# Mutations in a nanobody designed against a DUF2507 domain-containing protein

The target is a DUF2507 domain-containing protein from Bacillales.

Target sequence: MSTTNTQNFPLFGYELIRDHVLSSVLGKNEEDILYWCGKELARKFPLYSMEEAVSFFQEAGWGELSIEKQSKDETFYTLTGDPEAMQFDKRCFRLESGFLAAQQEKISGFLTECYDEKKAKRGLVRFHVKWDLKDKL

Starting nanobody, numbered sequentially along the chain: QVQLVESGGGLVQPRGSLRLSCAASGFTDDIWAWSWYRQAPGKEREMVSTILVNTPYTNYSDSVKGRFTISRDNAKNTVYLHMNSLKPEDTAVYYCNAELNYDDPWGQGTQVTVSS

Folding the sequences together gives this model.
Amino acid sequence: MSTTNTQNFPLFGYELIRDHVLSSVLGKNEEDILYWCGKELARKFPLYSMEEAVSFFQEAGWGELSIEKQSKDETFYTLTGDPEAMQFDKRCFRLESGFLAAQQEKISGFLTECYDEKKAKRGLVRFHVKWDLKDKL
Amino acid sequence: QVQLVESGGGLVQPRGSLRLSCAASGFTDDIWAWSWYRQAPGKEREMVSTILVNTPYTNYSDSVKGRFTISRDNAKNTVYLHMNSLKPEDTAVYYCNAELNYDDPWGQGTQVTVSS
Repeated sequence: MSTTNTQNFPLFGYELIRDHVLSSVLGKNEEDILYWCGKELARKFPLYSMEEAVSFFQEAGWGELSIEKQSKDETFYTLTGDPEAMQFDKRCFRLESGFLAAQQEKISGFLTECYDEKKAKRGLVRFHVKWDLKDKL
Repeated sequence: QVQLVESGGGLVQPRGSLRLSCAASGFTDDIWAWSWYRQAPGKEREMVSTILVNTPYTNYSDSVKGRFTISRDNAKNTVYLHMNSLKPEDTAVYYCNAELNYDDPWGQGTQVTVSS
């Protein structure tokens, strides 16, 4: 549930920063640095449950996140949205991956990683969040 | 080891309708998405529609929006494509695809021919 009055922002302005400026500045390190940045965002904007990630993604303009499948040591999410807003072919989704990994790790108490797989032709990204039940924090 | 079998193709008049089916057999527990693709002679295989198994998400190419409807029956491990208002440009071999965590098998295809 959104807690803010959101004005329409230029989509192109977001794309300039997210898909062009960041890519140019970070270069070959983009994936690793964005993954770390996603974890930093999770520290700054902690969630109490992973269900809250749905609202966070919508508020952040990251798209429509759905919890696809949960088990005791992994969760799959799908991310969808308007293809022009989401830029599935170009965008590095390691930012979102790091955010999900860090939120899950904090909530579950186990060492957690997140992998993303772009399915651009299907109009989605799939996130695989996996934690290790042997690695309690 | 998932095997996909399409059925329901055939010859149909313009503005006609067809219903394609695709049934999965084998170890189907990990199927999380279904898609229909098509390939017309001399063209690349293109996505027609996608449906997710565990959420209500569907997606359609612009060329079929409003005319085709994808649906699924999870209990039967089956996906359907309801094709209405068919046009000659819909003539193609239609392929079923399933996504699993570590495999994405394809069916052999079923021919749809729309003739005037």

All structures and effects on binding described here are computed rather than measured.

## CDR1 and CDR2 against the target's strands

With the starting nanobody as the baseline, the first mutant carries Y57S in CDR2. The tyrosine rests on target T80 and hydrogen-bonds to the backbone of target R122 and G123. Relative to the baseline, Y57S makes the predicted interaction much weaker. The mutant cannot be placed reliably on the target, probably because serine is too short to cover the surface that the ring occupies.

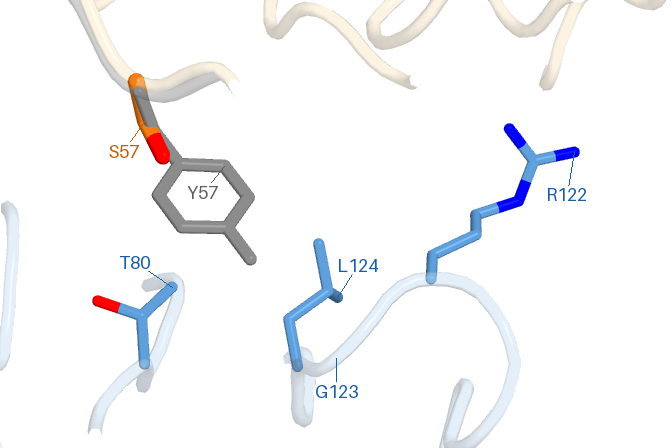
Y57S, laid onto the earlier design's pose, near target T80, R122, G123 and L124, with the old side chain gray, the new one orange and target residues blue. In every panel, a dashed line is a polar contact in that particular model; the description keeps to bonds found in a majority of the models.

N54S alters a CDR2 asparagine that only grazes target E68. This mutant is predicted to bind about as well as the baseline, which is retained. Serine grazes E68 too, while binder W32 loses its contact with that residue, suggesting that little depends on the choice between these small polar side chains.

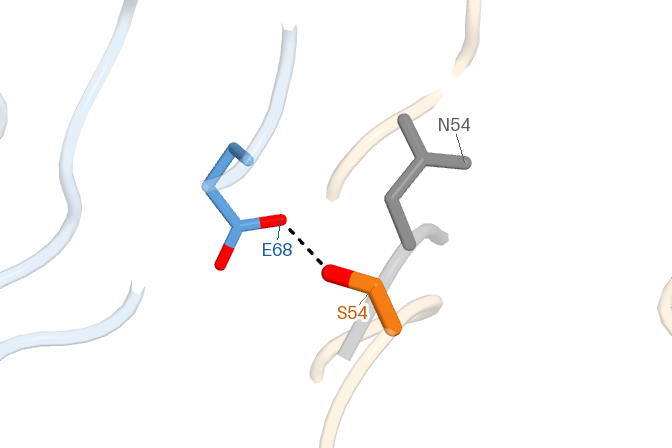
N54S beside target E68.

W32F and T50V are made together. W32, in CDR1, lies against target E68, K119, L124 and R126, and T50, in CDR2, against target R122. Introducing the pair decreases the predicted affinity. No dependable model of the complex emerges. The smaller ring or the missing hydroxyl could be responsible, but their effects cannot be separated.

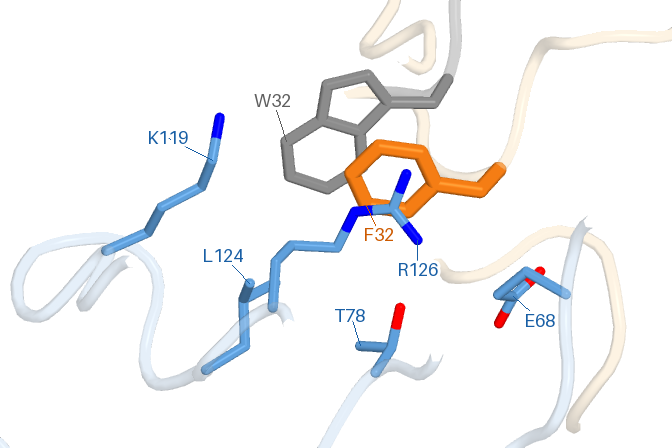
W32F among target E68, T78, K119, L124 and R126.

Y57N replaces the tyrosine that spans target T80, R122 and G123 with a short amide. Against the baseline, the computed interaction is much weaker. The binding position is again uncertain, and a capacity for hydrogen bonding appears to be no substitute for the ring's reach and area.

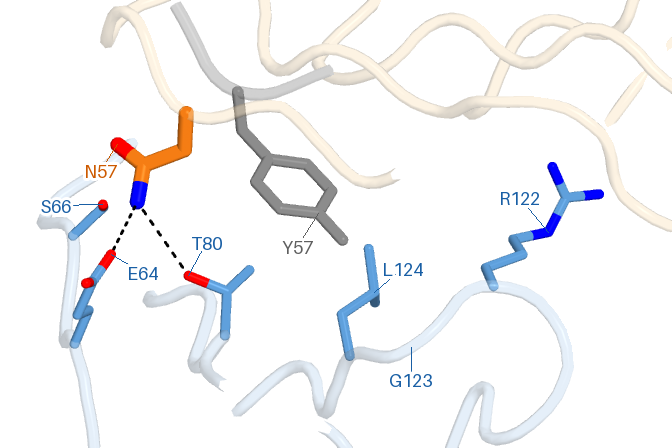
Y57N near target S66, T80, R122, G123 and L124.

T55H changes a CDR2 threonine that makes only slight contact with target S66. The resulting mutant is predicted to be a weaker binder than the baseline. Its placement is too uncertain to assign contacts, although a rigid, polar imidazole may fit poorly against this strand.

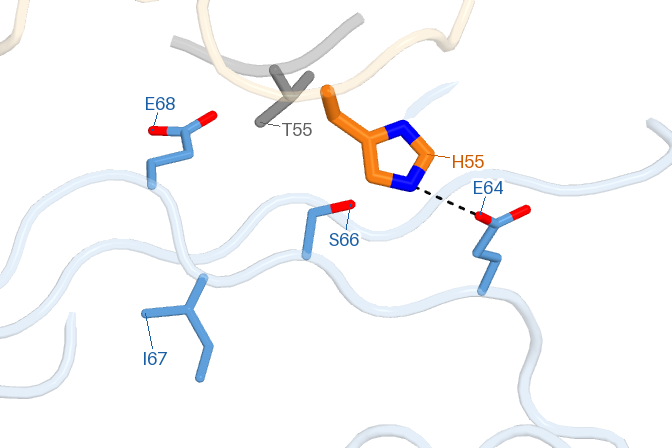
T55H near target E64, S66, I67 and E68.

T55I substitutes isoleucine for the same threonine at the edge of target S66. Introducing it increases the predicted affinity, and this mutant becomes the baseline. I55 sits against both S66 and E68 of the target. Isoleucine keeps threonine's branched shape while extending its nonpolar surface, which plausibly lets it cover the carbon atoms of these polar residues.

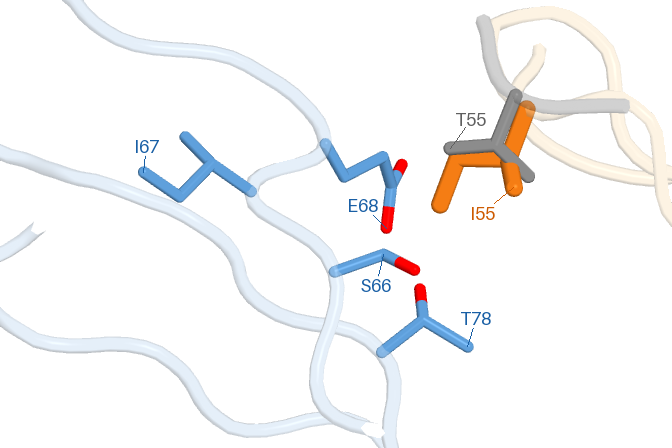
T55I near target S66, I67, E68 and T78.

W32E puts a carboxylate in place of the indole that contacts target E68, K119, L124 and R126. Relative to the T55I baseline, it makes the predicted interaction much weaker. No reliable arrangement is found. Despite the basic residues nearby, glutamate probably cannot replace a broad ring over L124 and the aliphatic stems of K119 and R126, and it may also be repelled by E68.

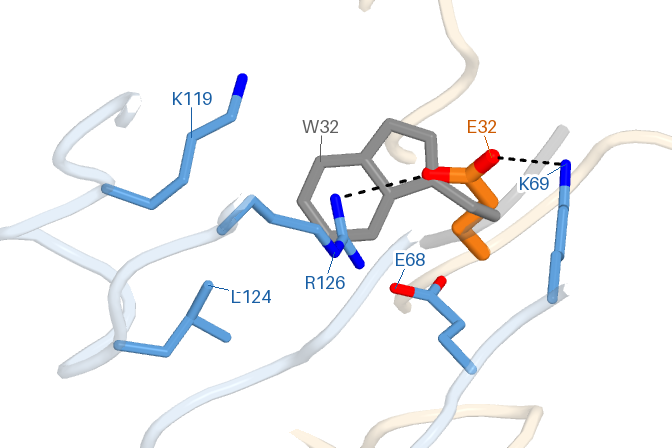
W32E among target E68, K69, K119, L124 and R126.

## The surroundings of target R122

D104S changes a CDR3 aspartate that has no persistent contact with the target. The mutant is predicted to be the stronger binder, so D104S joins T55I in the baseline. Serine merely brushes target R122, which does not explain the gain. An indirect effect on loop shape or charge is possible.

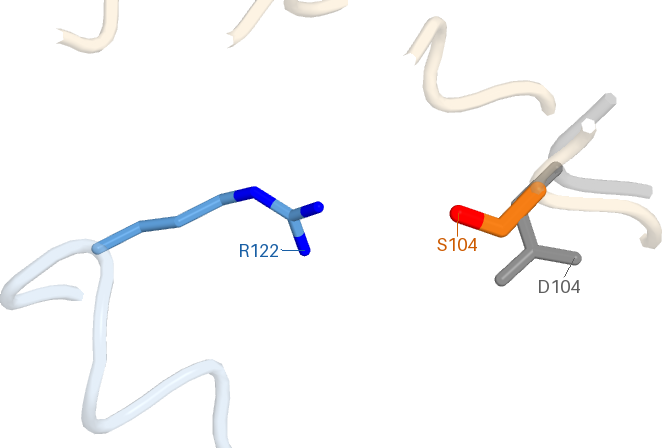
D104S near target R122.

Y57Q exchanges the tyrosine on target T80 and the R122–G123 backbone for a longer amide than asparagine. Introducing it greatly decreases the predicted affinity. Glutamine lies against T80 and hydrogen-bonds to it, but the bonds to R122 and G123 are gone. A local polar contact seems a poor exchange for a ring that bridges these parts of the target.

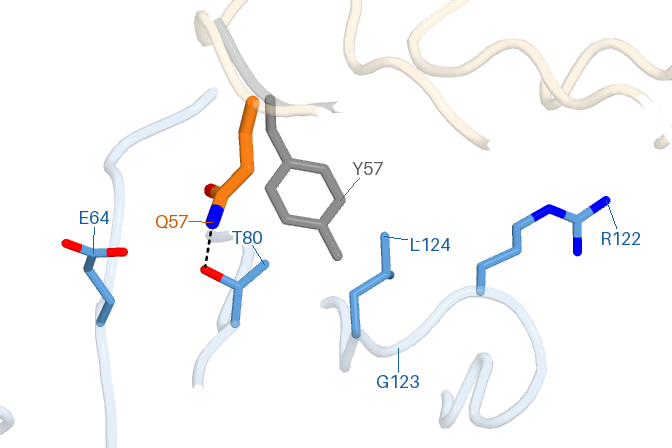
Y57Q near target E64, T80, R122, G123 and L124.

T50Y enlarges the CDR2 threonine that abuts target R122. Compared with the baseline, it makes the modelled interaction much weaker. The tyrosine contacts target R122 and L124 and hydrogen-bonds to the R122 backbone, while binder N59 loses its own bond to that backbone. The ring probably crowds the site, so that its new contacts come at the expense of an existing fit.

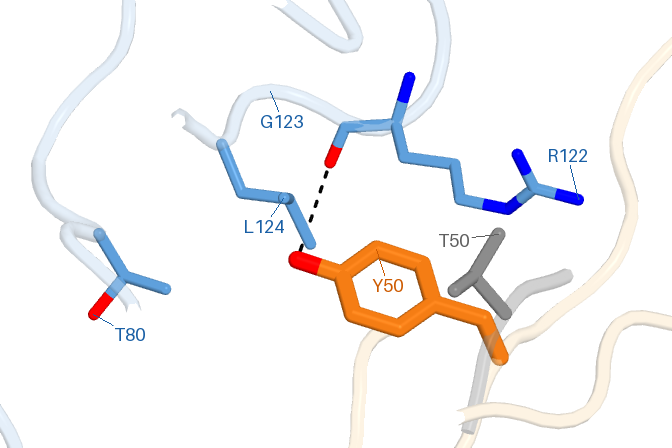
T50Y near target T80, R122, G123 and L124.

A33L lengthens a CDR1 alanine that makes no lasting contact with the target. This mutant is predicted to bind more strongly and becomes the baseline, keeping T55I and D104S. Leucine reaches target R122 and L124, and the binder's framework residue M47 now meets R122 as well. Filling the space beside the arginine's stem with nonpolar atoms is the likely benefit, apparently outweighing a new close approach between the like charges of binder E99 and target E117.

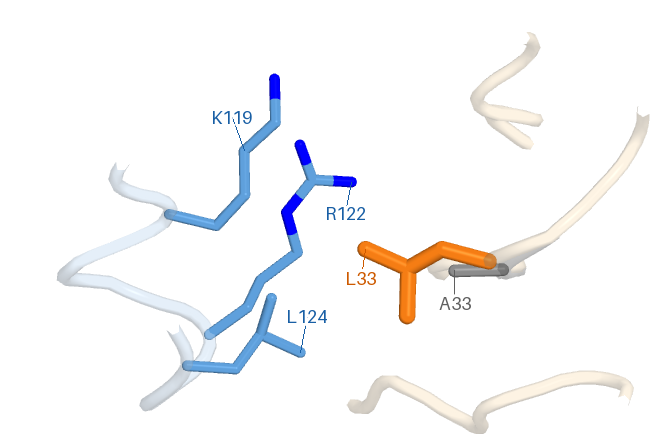
A33L near target K119, R122 and L124.

E99D shortens the CDR3 glutamate that lies along target K119 and R122, forms salt bridges with both and sits near target E117. Introducing it leaves the predicted affinity essentially unchanged, and E99 is kept. Aspartate gives up the packing but preserves the salt bridges and remains close to E117. Charge therefore seems to matter more here than length.

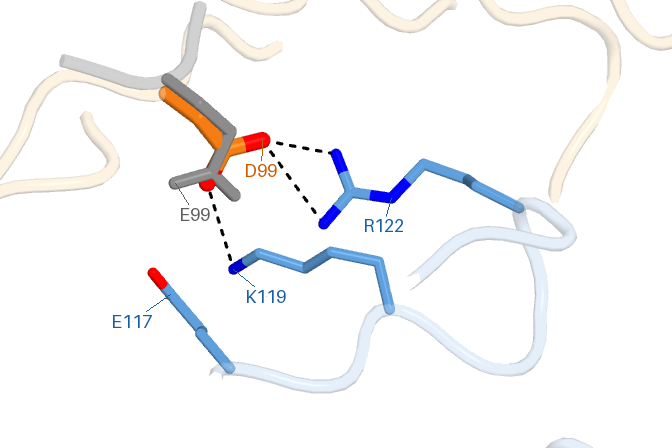
E99D near target E117, K119 and R122.

L33F places a ring where leucine contacts target R122 and L124. Relative to the baseline, the predicted interaction is weaker. Phenylalanine keeps those contacts and adds target K119, but its neighbours rearrange. Binder W32 leaves target E68 for V125 and a hydrogen bond with T78. Binder M47 and T50 lose target R122, which gains a hydrogen bond from binder Y37. The space that accommodates leucine appears too tight for phenylalanine.

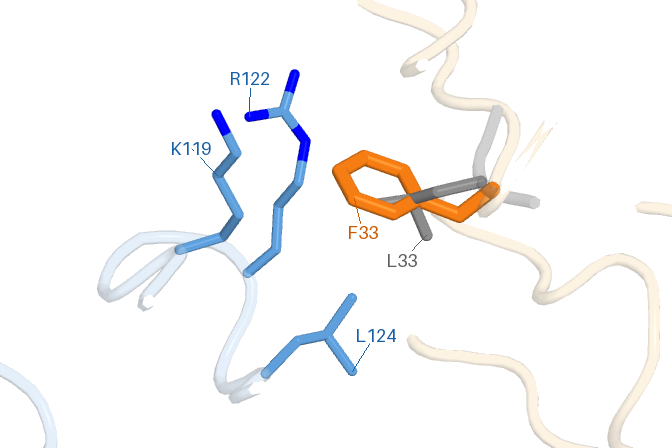
L33F near target K119, R122 and L124.

## From target T80 to R126

Y57N is next made in the baseline carrying A33L, T55I and D104S, where the tyrosine still meets target T80 and the R122–G123 backbone. The mutant is predicted to be the weaker binder. Asparagine hardly reaches T80 and makes neither backbone bond. Target R122 loses binder L33 and M47, instead resting against binder S35 and hydrogen-bonding to binder Y37. The ring may thus help to hold the neighbouring contacts in place.

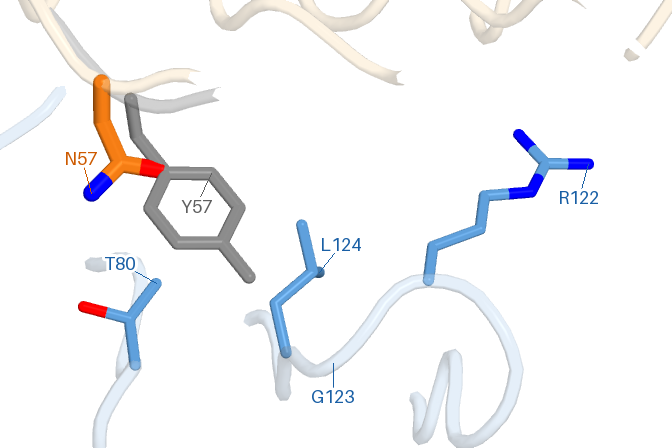
Y57N near target T80, R122, G123 and L124.

Y57Q removes the same tyrosine from target T80, R122 and G123 in this baseline. Introducing it decreases the predicted affinity. Glutamine now hydrogen-bonds to target S66, and binder N54 settles against target E68. Both amides cost less than they did earlier, perhaps because the rest of the interface offers more support, but neither replaces the ring.

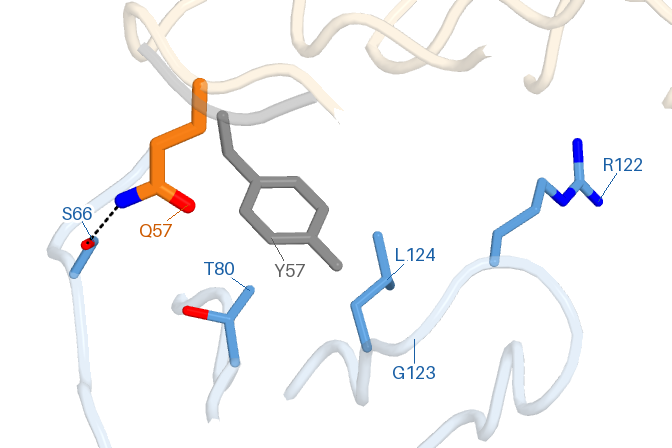
Y57Q near target S66, T80, R122, G123 and L124.

N97P replaces a CDR3 asparagine that hydrogen-bonds to target R122. Relative to the baseline, it makes the predicted interaction neither stronger nor weaker, and it is not carried forward. Proline only skims R122, while binder I55 gains contact with target T78. The hydrogen bond may be dispensable because the arginine has other partners, or its loss may be offset by the added packing.

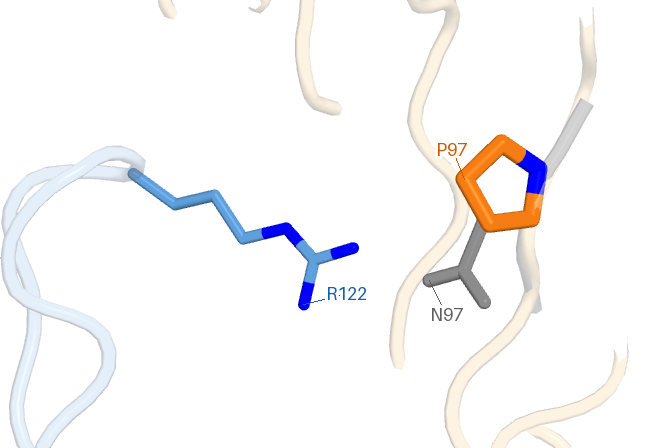
N97P beside target R122.

S35T and Y57W are combined in one mutant. S35, in CDR1, hydrogen-bonds to target R122, and Y57 rests on target T80 while bonding to the R122–G123 backbone. The double mutant is predicted to be the stronger binder and becomes the baseline. T35 keeps the hydrogen bond and also presses against R122. W57 forgoes the backbone bonds but covers target T80, G123 and L124, and binder I55 extends to target T78. Neither mutation can be credited alone, although the result suggests that aromatic coverage at position 57 matters more than the tyrosine hydroxyl.

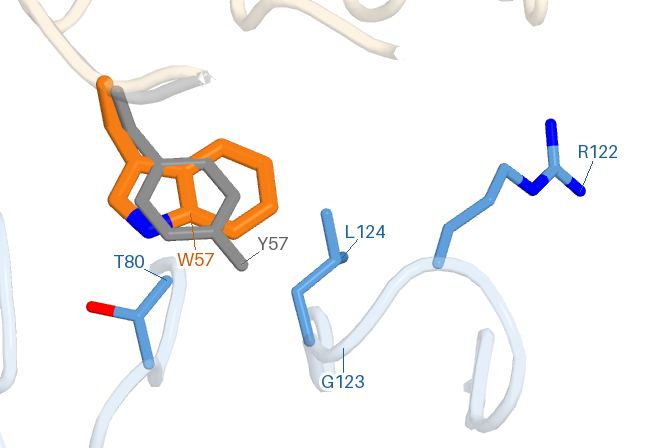
Y57W near target T80, R122, G123 and L124.

W32D substitutes a short acid for the tryptophan, which in this baseline lies across target K119, L124 and R126. Introducing it greatly decreases the predicted affinity. Aspartate touches target R126 and forms salt bridges with it and with target K69, but comes close to the like charge of target E68. Binder D30 loses its salt bridge to K69, binder L33 shifts from L124 toward K119, and binder N97 loses its bond to target R122. As with glutamate, charge seems unable to compensate for the lost indole surface.

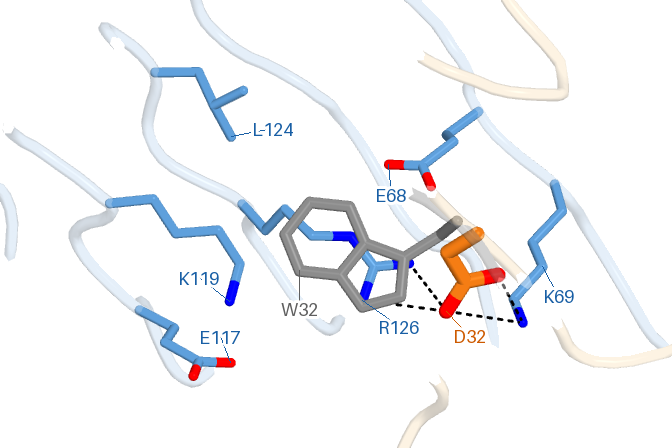
W32D among target E68, K69, E117, K119, L124 and R126.

## What the target asks of a binder

The best design carries A33L, S35T, T55I, Y57W and D104S. It is predicted to bind much more strongly than the starting nanobody, and its interface is modelled with confidence.

Final sequence: QVQLVESGGGLVQPRGSLRLSCAASGFTDDIWLWTWYRQAPGKEREMVSTILVNIPWTNYSDSVKGRFTISRDNAKNTVYLHMNSLKPEDTAVYYCNAELNYDSPWGQGTQVTVSS

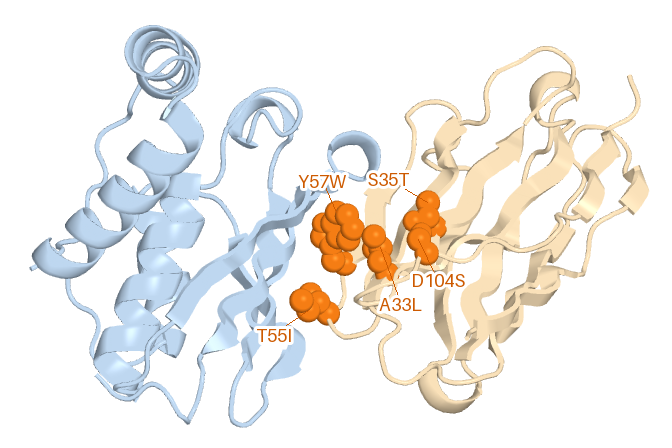
The final complex, with the target pale blue, the binder pale orange and the side chains that differ from the start shown as orange spheres.

The predictions favor large aromatic side chains at two binder positions: tryptophan at 32, over target K119, L124 and R126, and tryptophan or tyrosine at 57, over target T80 and G123. Medium-sized aliphatic residues are preferred nearby, with leucine at 33 against target R122 and L124, and isoleucine at 55 against target S66, E68 and T78.

Target R122 is the centre of the modelled interface. Binder L33, T35, M47 and T50 enclose it, T35, N59 and N97 hydrogen-bond to it, and an acid of either length at 99 pairs with it and with target K119. Serine is favored over aspartate at binder position 104, for reasons the contacts leave open, while positions 54 and 97 tolerate the substitutions tried. Binder D30 pairs with target K69, L52 meets T78, and N101 meets F76 and R126, although these binder positions remain untested.

The predictions disfavor acids at binder position 32, serine or amides at 57, histidine at 55, and bulky rings at 33 or 50. On this target they reward a close fit around R122 and broad coverage of the adjacent strands, and new polar contacts do not make up for losing either.